Designing a minibinder against a ragweed O-methyltransferase dimerisation domain protein

The target is the plant O-methyltransferase dimerisation domain-containing protein from Ambrosia artemisiifolia.

Target sequence: MLDSREEHFNHAMELVTSVALPMVLLSAIKLKVLETIAKAGPDAQLTAHEIASRLSISNQNAPNMLDRMLRLLASHSIVTCSQQDHESTPVRVYGLAPVATHFIPNEDGASLGALLEMHLDKTVFDHTW

Starting binder sequence: SEVLDALETVVDAPILETFVEAGDPSDVDPDELERAIERKVRRMVRRYEESGVDVDPDDVEELLEDARDEIEDFANN

Co-folded model of the target and the binder:
Amino acid sequence: MLDSREEHFNHAMELVTSVALPMVLLSAIKLKVLETIAKAGPDAQLTAHEIASRLSISNQNAPNMLDRMLRLLASHSIVTCSQQDHESTPVRVYGLAPVATHFIPNEDGASLGALLEMHLDKTVFDHTW
Amino acid sequence: SEVLDALETVVDAPILETFVEAGDPSDVDPDELERAIERKVRRMVRRYEESGVDVDPDDVEELLEDARDEIEDFANN
């Protein structure tokens, strides 16, 4: 049984970290992270390294940076996260949660991503870079 | 901790986005990017502290040093 103080603290921390979520989600959309997972198939699960490779990002720190972004998205149910063994070492793999489809642009570039960007520009003190 | 994880992500996202959008690393002003990240991190730390969440100042300085190193790594790649 969790201590009620611990449960309340965890909830408070989720509220506090939610300030970062809109910004991180917008960056993931602009980097085409969600689109990349979608293009790998409807049930695709990719490591951060595989996503970086598909995006042609050659910097060797990029997979770790993407992994941190994806963990934040997973903690808010934007993506799924599970473990896969690679050469006997567990690695995280990420897939799309159902809500993610609303943030992948269609042929006309339409998605909730544009609404998110407009909202951050007008009402949130944090903005896109 | 979840706070530090969130702060690390707030550092990582603009670095990745900036260098990927620029394409050519020489088009990025690394000092301006570092200053922009520092301002955002310190603003978020201030908000955490106002909400009663203590953030270890040594962890914040380590985070900003790591951000500088990551920016330099991207700029030299």

All the structures and binding effects here are inferred by computation rather than observed.

1. We begin with E2A, in the binder's first helix, where E2 only grazes the target's M13 and T17. Our model suggests that this substitution does not affect recognition of the target, so the starting design remains the running best. The alanine settles against target M13, while binder K40 loses touch with target W129. The glutamate probably contributes little here.

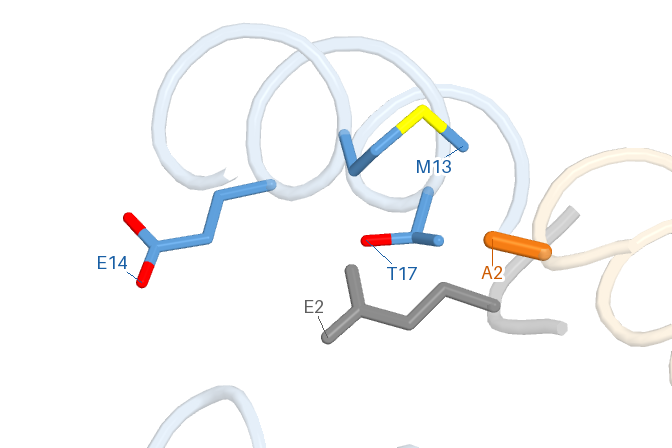
E2A beside target M13, E14 and T17, with the old side chain in gray, the new one in orange and the target's residues in blue. Here and below, any dashes link polar atoms that lie close in one sampled model; some don't hold up in repeat predictions, and the text doesn't count them.

2. Next comes L16K, also in the first helix. Binder L16 sits among the target's L31, A62, M65 and L66. This mutant is predicted to bind far less avidly than the running best, and we keep the leucine. The binder can no longer be placed reliably on the target. The likely reason is that lysine must give up water to enter this nonpolar pocket, and finds nothing there to balance its charge.

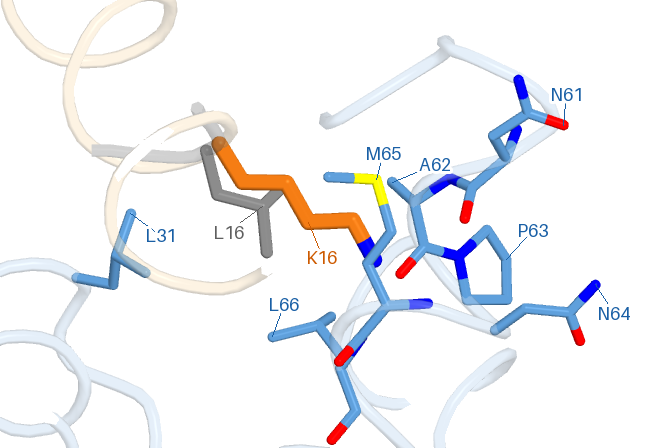
L16K, laid onto the earlier design's pose, among target residues including L31, A62, M65 and L66.

3. Now we take E2T together with E17D. Binder E2 brushes target M13 and T17, while E17, further along the first helix, hydrogen-bonds to target S27 and W129 and lies against target K30 in a salt bridge. The pair is predicted to be a large setback and is dropped. No dependable bound structure emerges. Aspartate keeps the charge but is one carbon shorter, so it may fail to reach those partners, although we cannot rule out a cost from E2T.

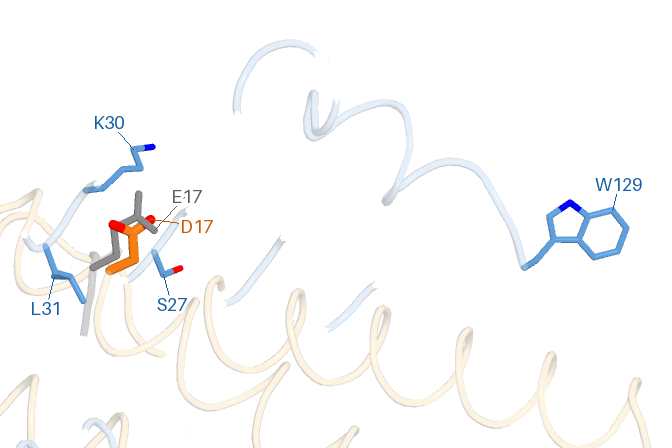
E17D with target S27, K30, L31 and W129.

4. This mutant combines E17I and E21G in the first helix. E17 has its polar links to target S27, K30 and W129, and E21 just reaches the same lysine. Our model suggests that the pair severely hinders recognition, so the running best stands. Again, the binder's placement is too uncertain to describe. Isoleucine's side chain can form neither hydrogen bonds nor a salt bridge, and glycine tends to loosen a helix, so either could be responsible.

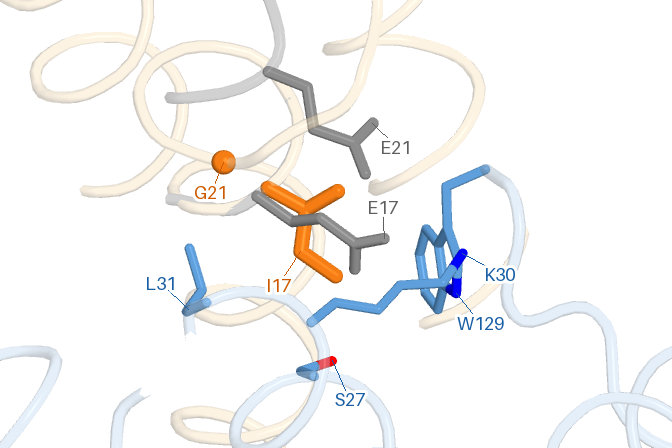
E17I and E21G with target S27, K30, L31 and W129.

5. E8Q swaps an acid for an amide in the first helix, where E8 makes only glancing contact with the target's R68. The mutant is expected to bind more avidly, and it becomes the running best. Q8 now rests against that arginine. You might have favored the opposite charge, but the glutamate forms no steady salt bridge here, and a neutral amide may be easier to draw out of water and lay alongside the arginine.

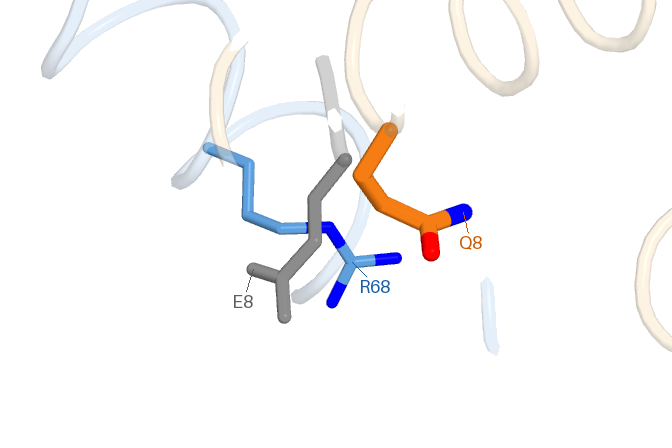
E8Q next to target R68.

6. With Q8 in place, we try S51R in the second helix and E70Q in the third. S51 has no lasting contact with the target, and E70 skims target M65. The pair is a predicted improvement, and both substitutions join the running best. R51 reaches target L15 and V19, while Q70 lightly meets target R68. Binder T9 and V10 lose their contacts with target L72 and A20, respectively. The added packing at position 51 is a plausible source of the gain, but the two effects are not separated.

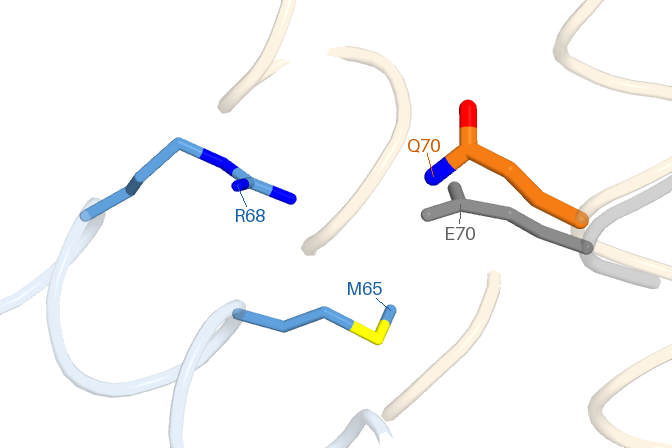
E70Q with target M65 and R68.

7. Next are P14M in the first helix and R43Q in the second. Both old residues are marginal, with P14 brushing target M23 and R43 brushing target V124. Our model suggests that the pair enhances recognition, and we carry both forward. M14 makes no consistent target contact and Q43 still only grazes target V124, so their own contacts do not explain the gain. Binder T9, however, gains packing against target V24, M69 and L72. Perhaps replacing proline, which distorts helices, lets the first helix seat better, though R43Q may also contribute.

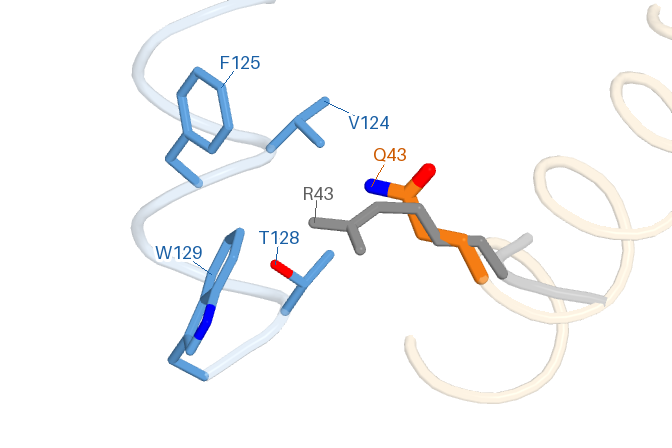
R43Q near target V124, F125, T128 and W129.

8. We now pair L16Q with K40F. L16 nestles among target L31, I57, A62, M65 and L66, and K40, in the second helix, leans on target M23. The mutant is predicted to bind much less avidly than the running best and is set aside. Q16 retains only target M65 and L66, while F40 spreads over target V19, M23 and F125. Binder M44, R47 and Y48 each lose an interaction, although binder R51, V53 and D73 gain some. As with L16K, a polar group in the nonpolar pocket is the likely trouble, but the bulky phenylalanine may also displace the second helix.

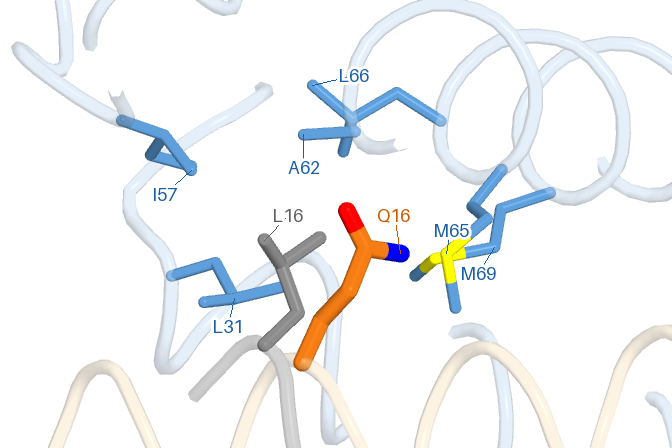
L16Q among target L31, I57, A62, M65, L66 and M69.

9. Y48F and R51A both alter the second helix. Y48 lies against target V16 and V19 and hydrogen-bonds to the backbone of that V16. R51 contacts target L15 and V19 and hydrogen-bonds to target S18. The pair is predicted to be a wash, and neither is kept. F48 still meets target V16 and A51 still meets target L15, while binder D73 gains a hydrogen bond to target N59. The hydrogen bonds lost at positions 48 and 51 seem dispensable, or are offset by such adjustments.

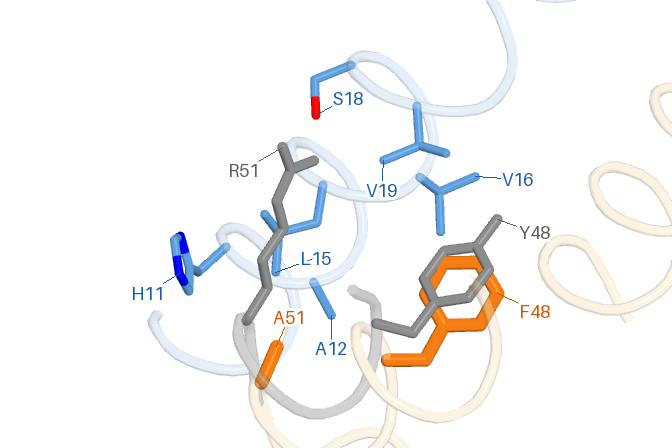
Y48F and R51A with target residues including L15, V16, S18 and V19.

10. Here we combine A6N and Y48W. A6, in the first helix, is just within reach of target V16 and A20, and Y48 engages target V16 and V19 as before. Our model suggests that recognition is essentially unaffected, so the running best holds. N6 fits more closely against target V16 and A20. W48 stays against target V16 and hydrogen-bonds to the backbone of target L15. Position 48 appears to accept different aromatic rings, perhaps because each preserves the contact with that valine.

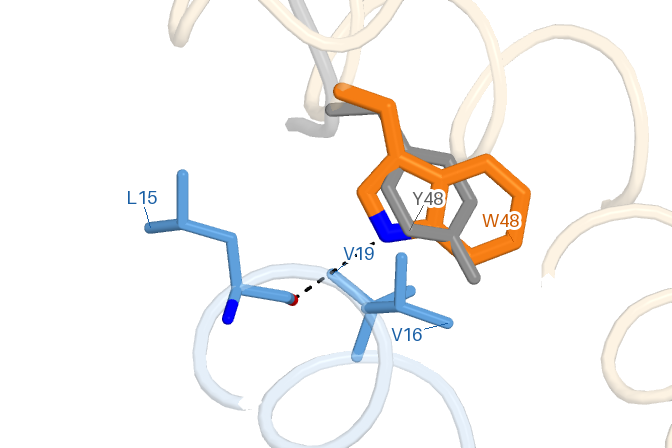
Y48W with target L15, V16 and V19.

11. Now consider V10E in the first helix with F74L in the third. V10 rests on target A20 and M23. F74 lies against target N59 and M65, and its backbone hydrogen-bonds to that asparagine. This mutant is expected to bind far less avidly than the running best, and we discard it. E10 keeps only target M23, L74 keeps only its packing with target N59, and binder D73 loses its hydrogen bond to target N61. The cost could come from putting a charge on a nonpolar patch, from losing the ring against target M65, or from both.

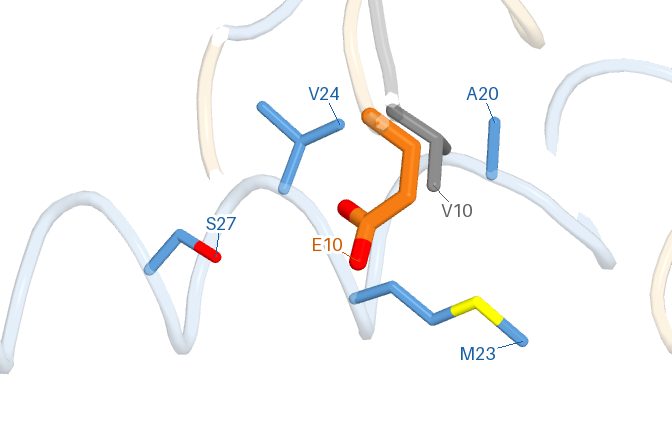
V10E with target A20, M23, V24 and S27.

12. K40R exchanges one positive side chain for another where the second helix meets target M23. The predicted result is a wash, and lysine stays. Arginine rests on the same methionine. This contact probably uses the hydrocarbon stem that both residues share, so the different tip adds little.

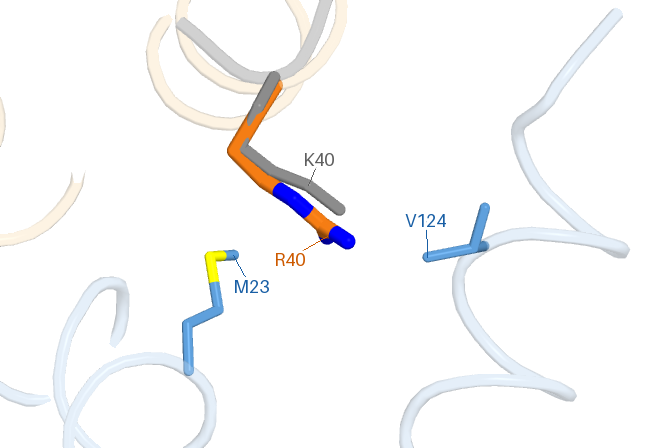
K40R beside target M23 and V124.

13. A6S and V20A both fall in the first helix. A6 skims target V16 and A20, while V20 sits against target L31 and I57. Our model suggests that the pair makes little difference to recognition, and it is not adopted. S6 has only faint contact with target A20, and the new alanine only faint contact with target L31. Binder position 20 probably lies at the rim of the pocket that holds binder L16, where lost bulk is more easily tolerated.

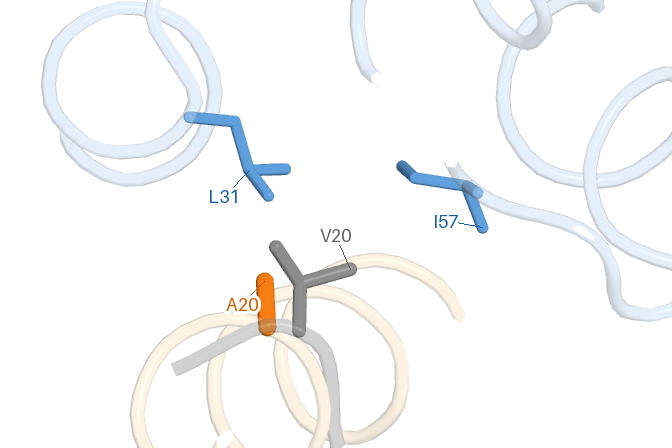
V20A with target L31 and I57.

14. We return to the second helix with R51N. The arginine lies across target L15 and V19 and hydrogen-bonds to target S18. The mutant is predicted to bind about as well as the running best, which keeps R51. Asparagine retains only target L15, and binder V53 slips away from that leucine. Arginine, alanine and asparagine all reach it, unlike the original serine, so this contact may matter more than the charge or the hydrogen bond.

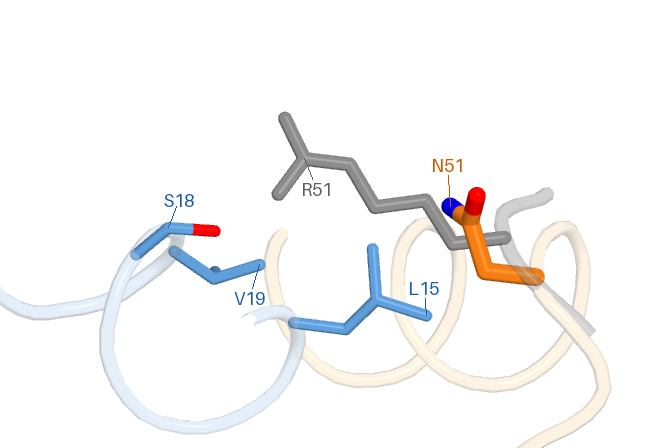
R51N with target L15, S18 and V19.

15. Next we have R47E in the second helix and D73S in the third. R47 contacts target V19 and H127, and D73 hydrogen-bonds to target N61. The pair is expected to be a wash, leaving the running best unchanged. E47 keeps target V19 despite the reversed charge. S73 hydrogen-bonds to target N59 through both backbone and side chain, binder F74 loses its bond to that residue, and binder Q70 takes up target N61. These polar links appear able to stand in for one another.

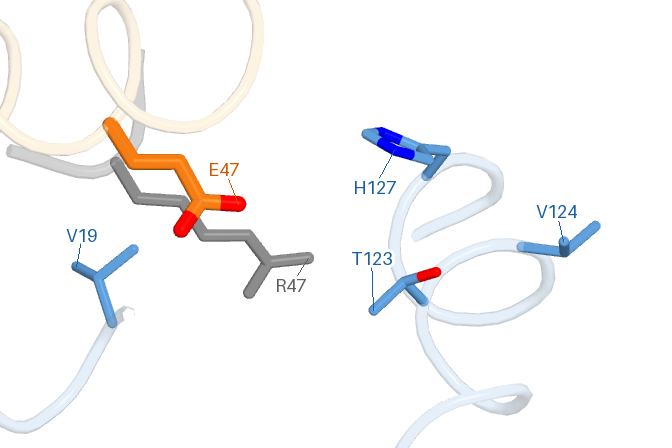
R47E with target V19, T123, V124 and H127.

16. This mutant carries Q8R and R47L. Q8 lies alongside target R68, and R47 alongside target V19 and H127. Our model suggests that recognition stays about the same, so neither is carried forward. R8 keeps its contact with target R68, although two positive charges are now close together, and L47 meets target V19 and V124. Packing may count for more than charge at position 8, or the leucine may offset some repulsion.

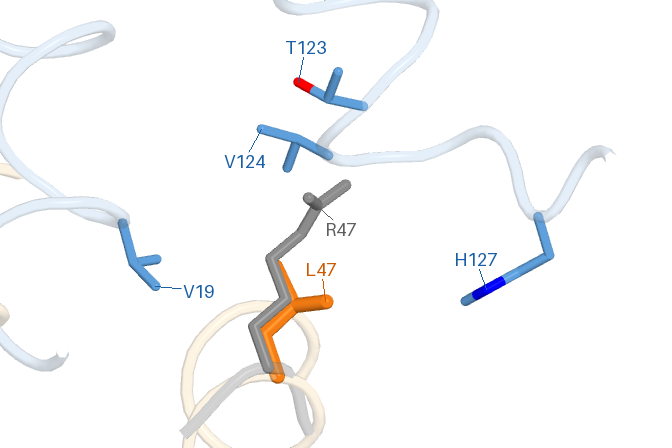
R47L with target V19, T123, V124 and H127.

17. V10I adds one carbon to a first-helix residue that sits on target A20 and M23. The mutant is computed to bind about as well as the running best, and valine stays. I10 holds only target A20. In the binder's second helix, M44 and R51 lose contacts, while R47 gains a hydrogen bond to the backbone of target T123. A slightly larger nonpolar residue seems to be accommodated through small shifts, with no net benefit.

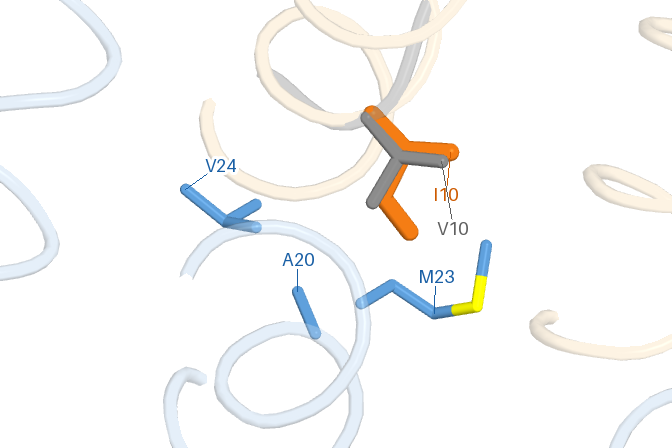
V10I with target A20, M23 and V24.

18. F74Y adds a hydroxyl in the third helix, where F74 rests against target N59 and M65 and makes a backbone hydrogen bond to the asparagine. The substitution is predicted to be a wash, so we retain phenylalanine. Tyrosine preserves these interactions and also reaches target N61. The shared ring presumably does the useful packing.

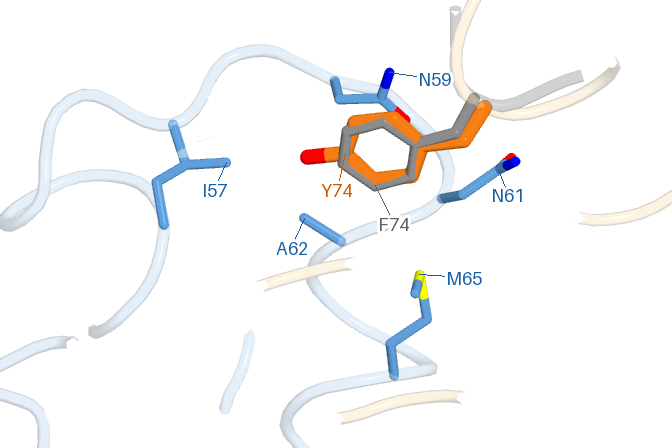
F74Y with target I57, N59, N61, A62 and M65.

The best design overall is mutant 7, which carries E8Q, P14M, R43Q, S51R and E70Q. It is predicted to bind far better than the starting design, and its interface is modelled with confidence.

Final binder sequence: SEVLDALQTVVDAMILETFVEAGDPSDVDPDELERAIERKVRQMVRRYEERGVDVDPDDVEELLEDARDQIEDFANN

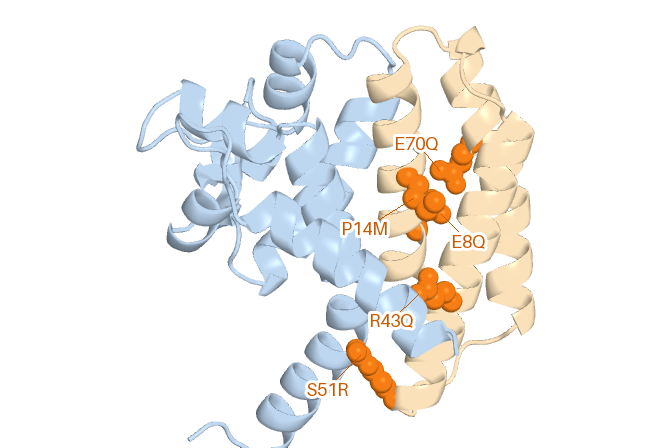
The whole final complex, with the target in pale blue, the binder in pale orange and the side chains that differ from the start as orange spheres.

So what does this target want from a binder? The predictions favor a first helix with a nonpolar face. The clearest case is leucine at position 16, in the pocket formed by target L31, I57, A62, M65 and L66. They also favor valine or isoleucine at position 10 and a glutamate at 17 that reaches target S27 and K30, although the losses at those two positions come from paired substitutions. Binder T9, A13 and I15 add packing, and binder D12 forms a salt bridge with target R68, but none of these is varied. Beside that arginine, glutamine is preferred to glutamate at binder position 8.

On the second helix, the predictions favor covering target L15, V16, V19 and M23, with some freedom in how. Lysine or arginine serves at position 40, several aromatic rings at 48, and varied side chains at 47 and 51. On the third helix, phenylalanine or tyrosine at 74 covers target M65. S51R with E70Q, and P14M with R43Q, are supported as pairs.

The predictions argue against charged or polar residues at position 16 and, less conclusively, against shortening or removing the acid at 17, placing an acid at 10, or giving up the ring at 74. They favor securing the nonpolar core and the polar contacts of binder E17 first, since rearranging hydrogen bonds around the edge changes predicted binding very little.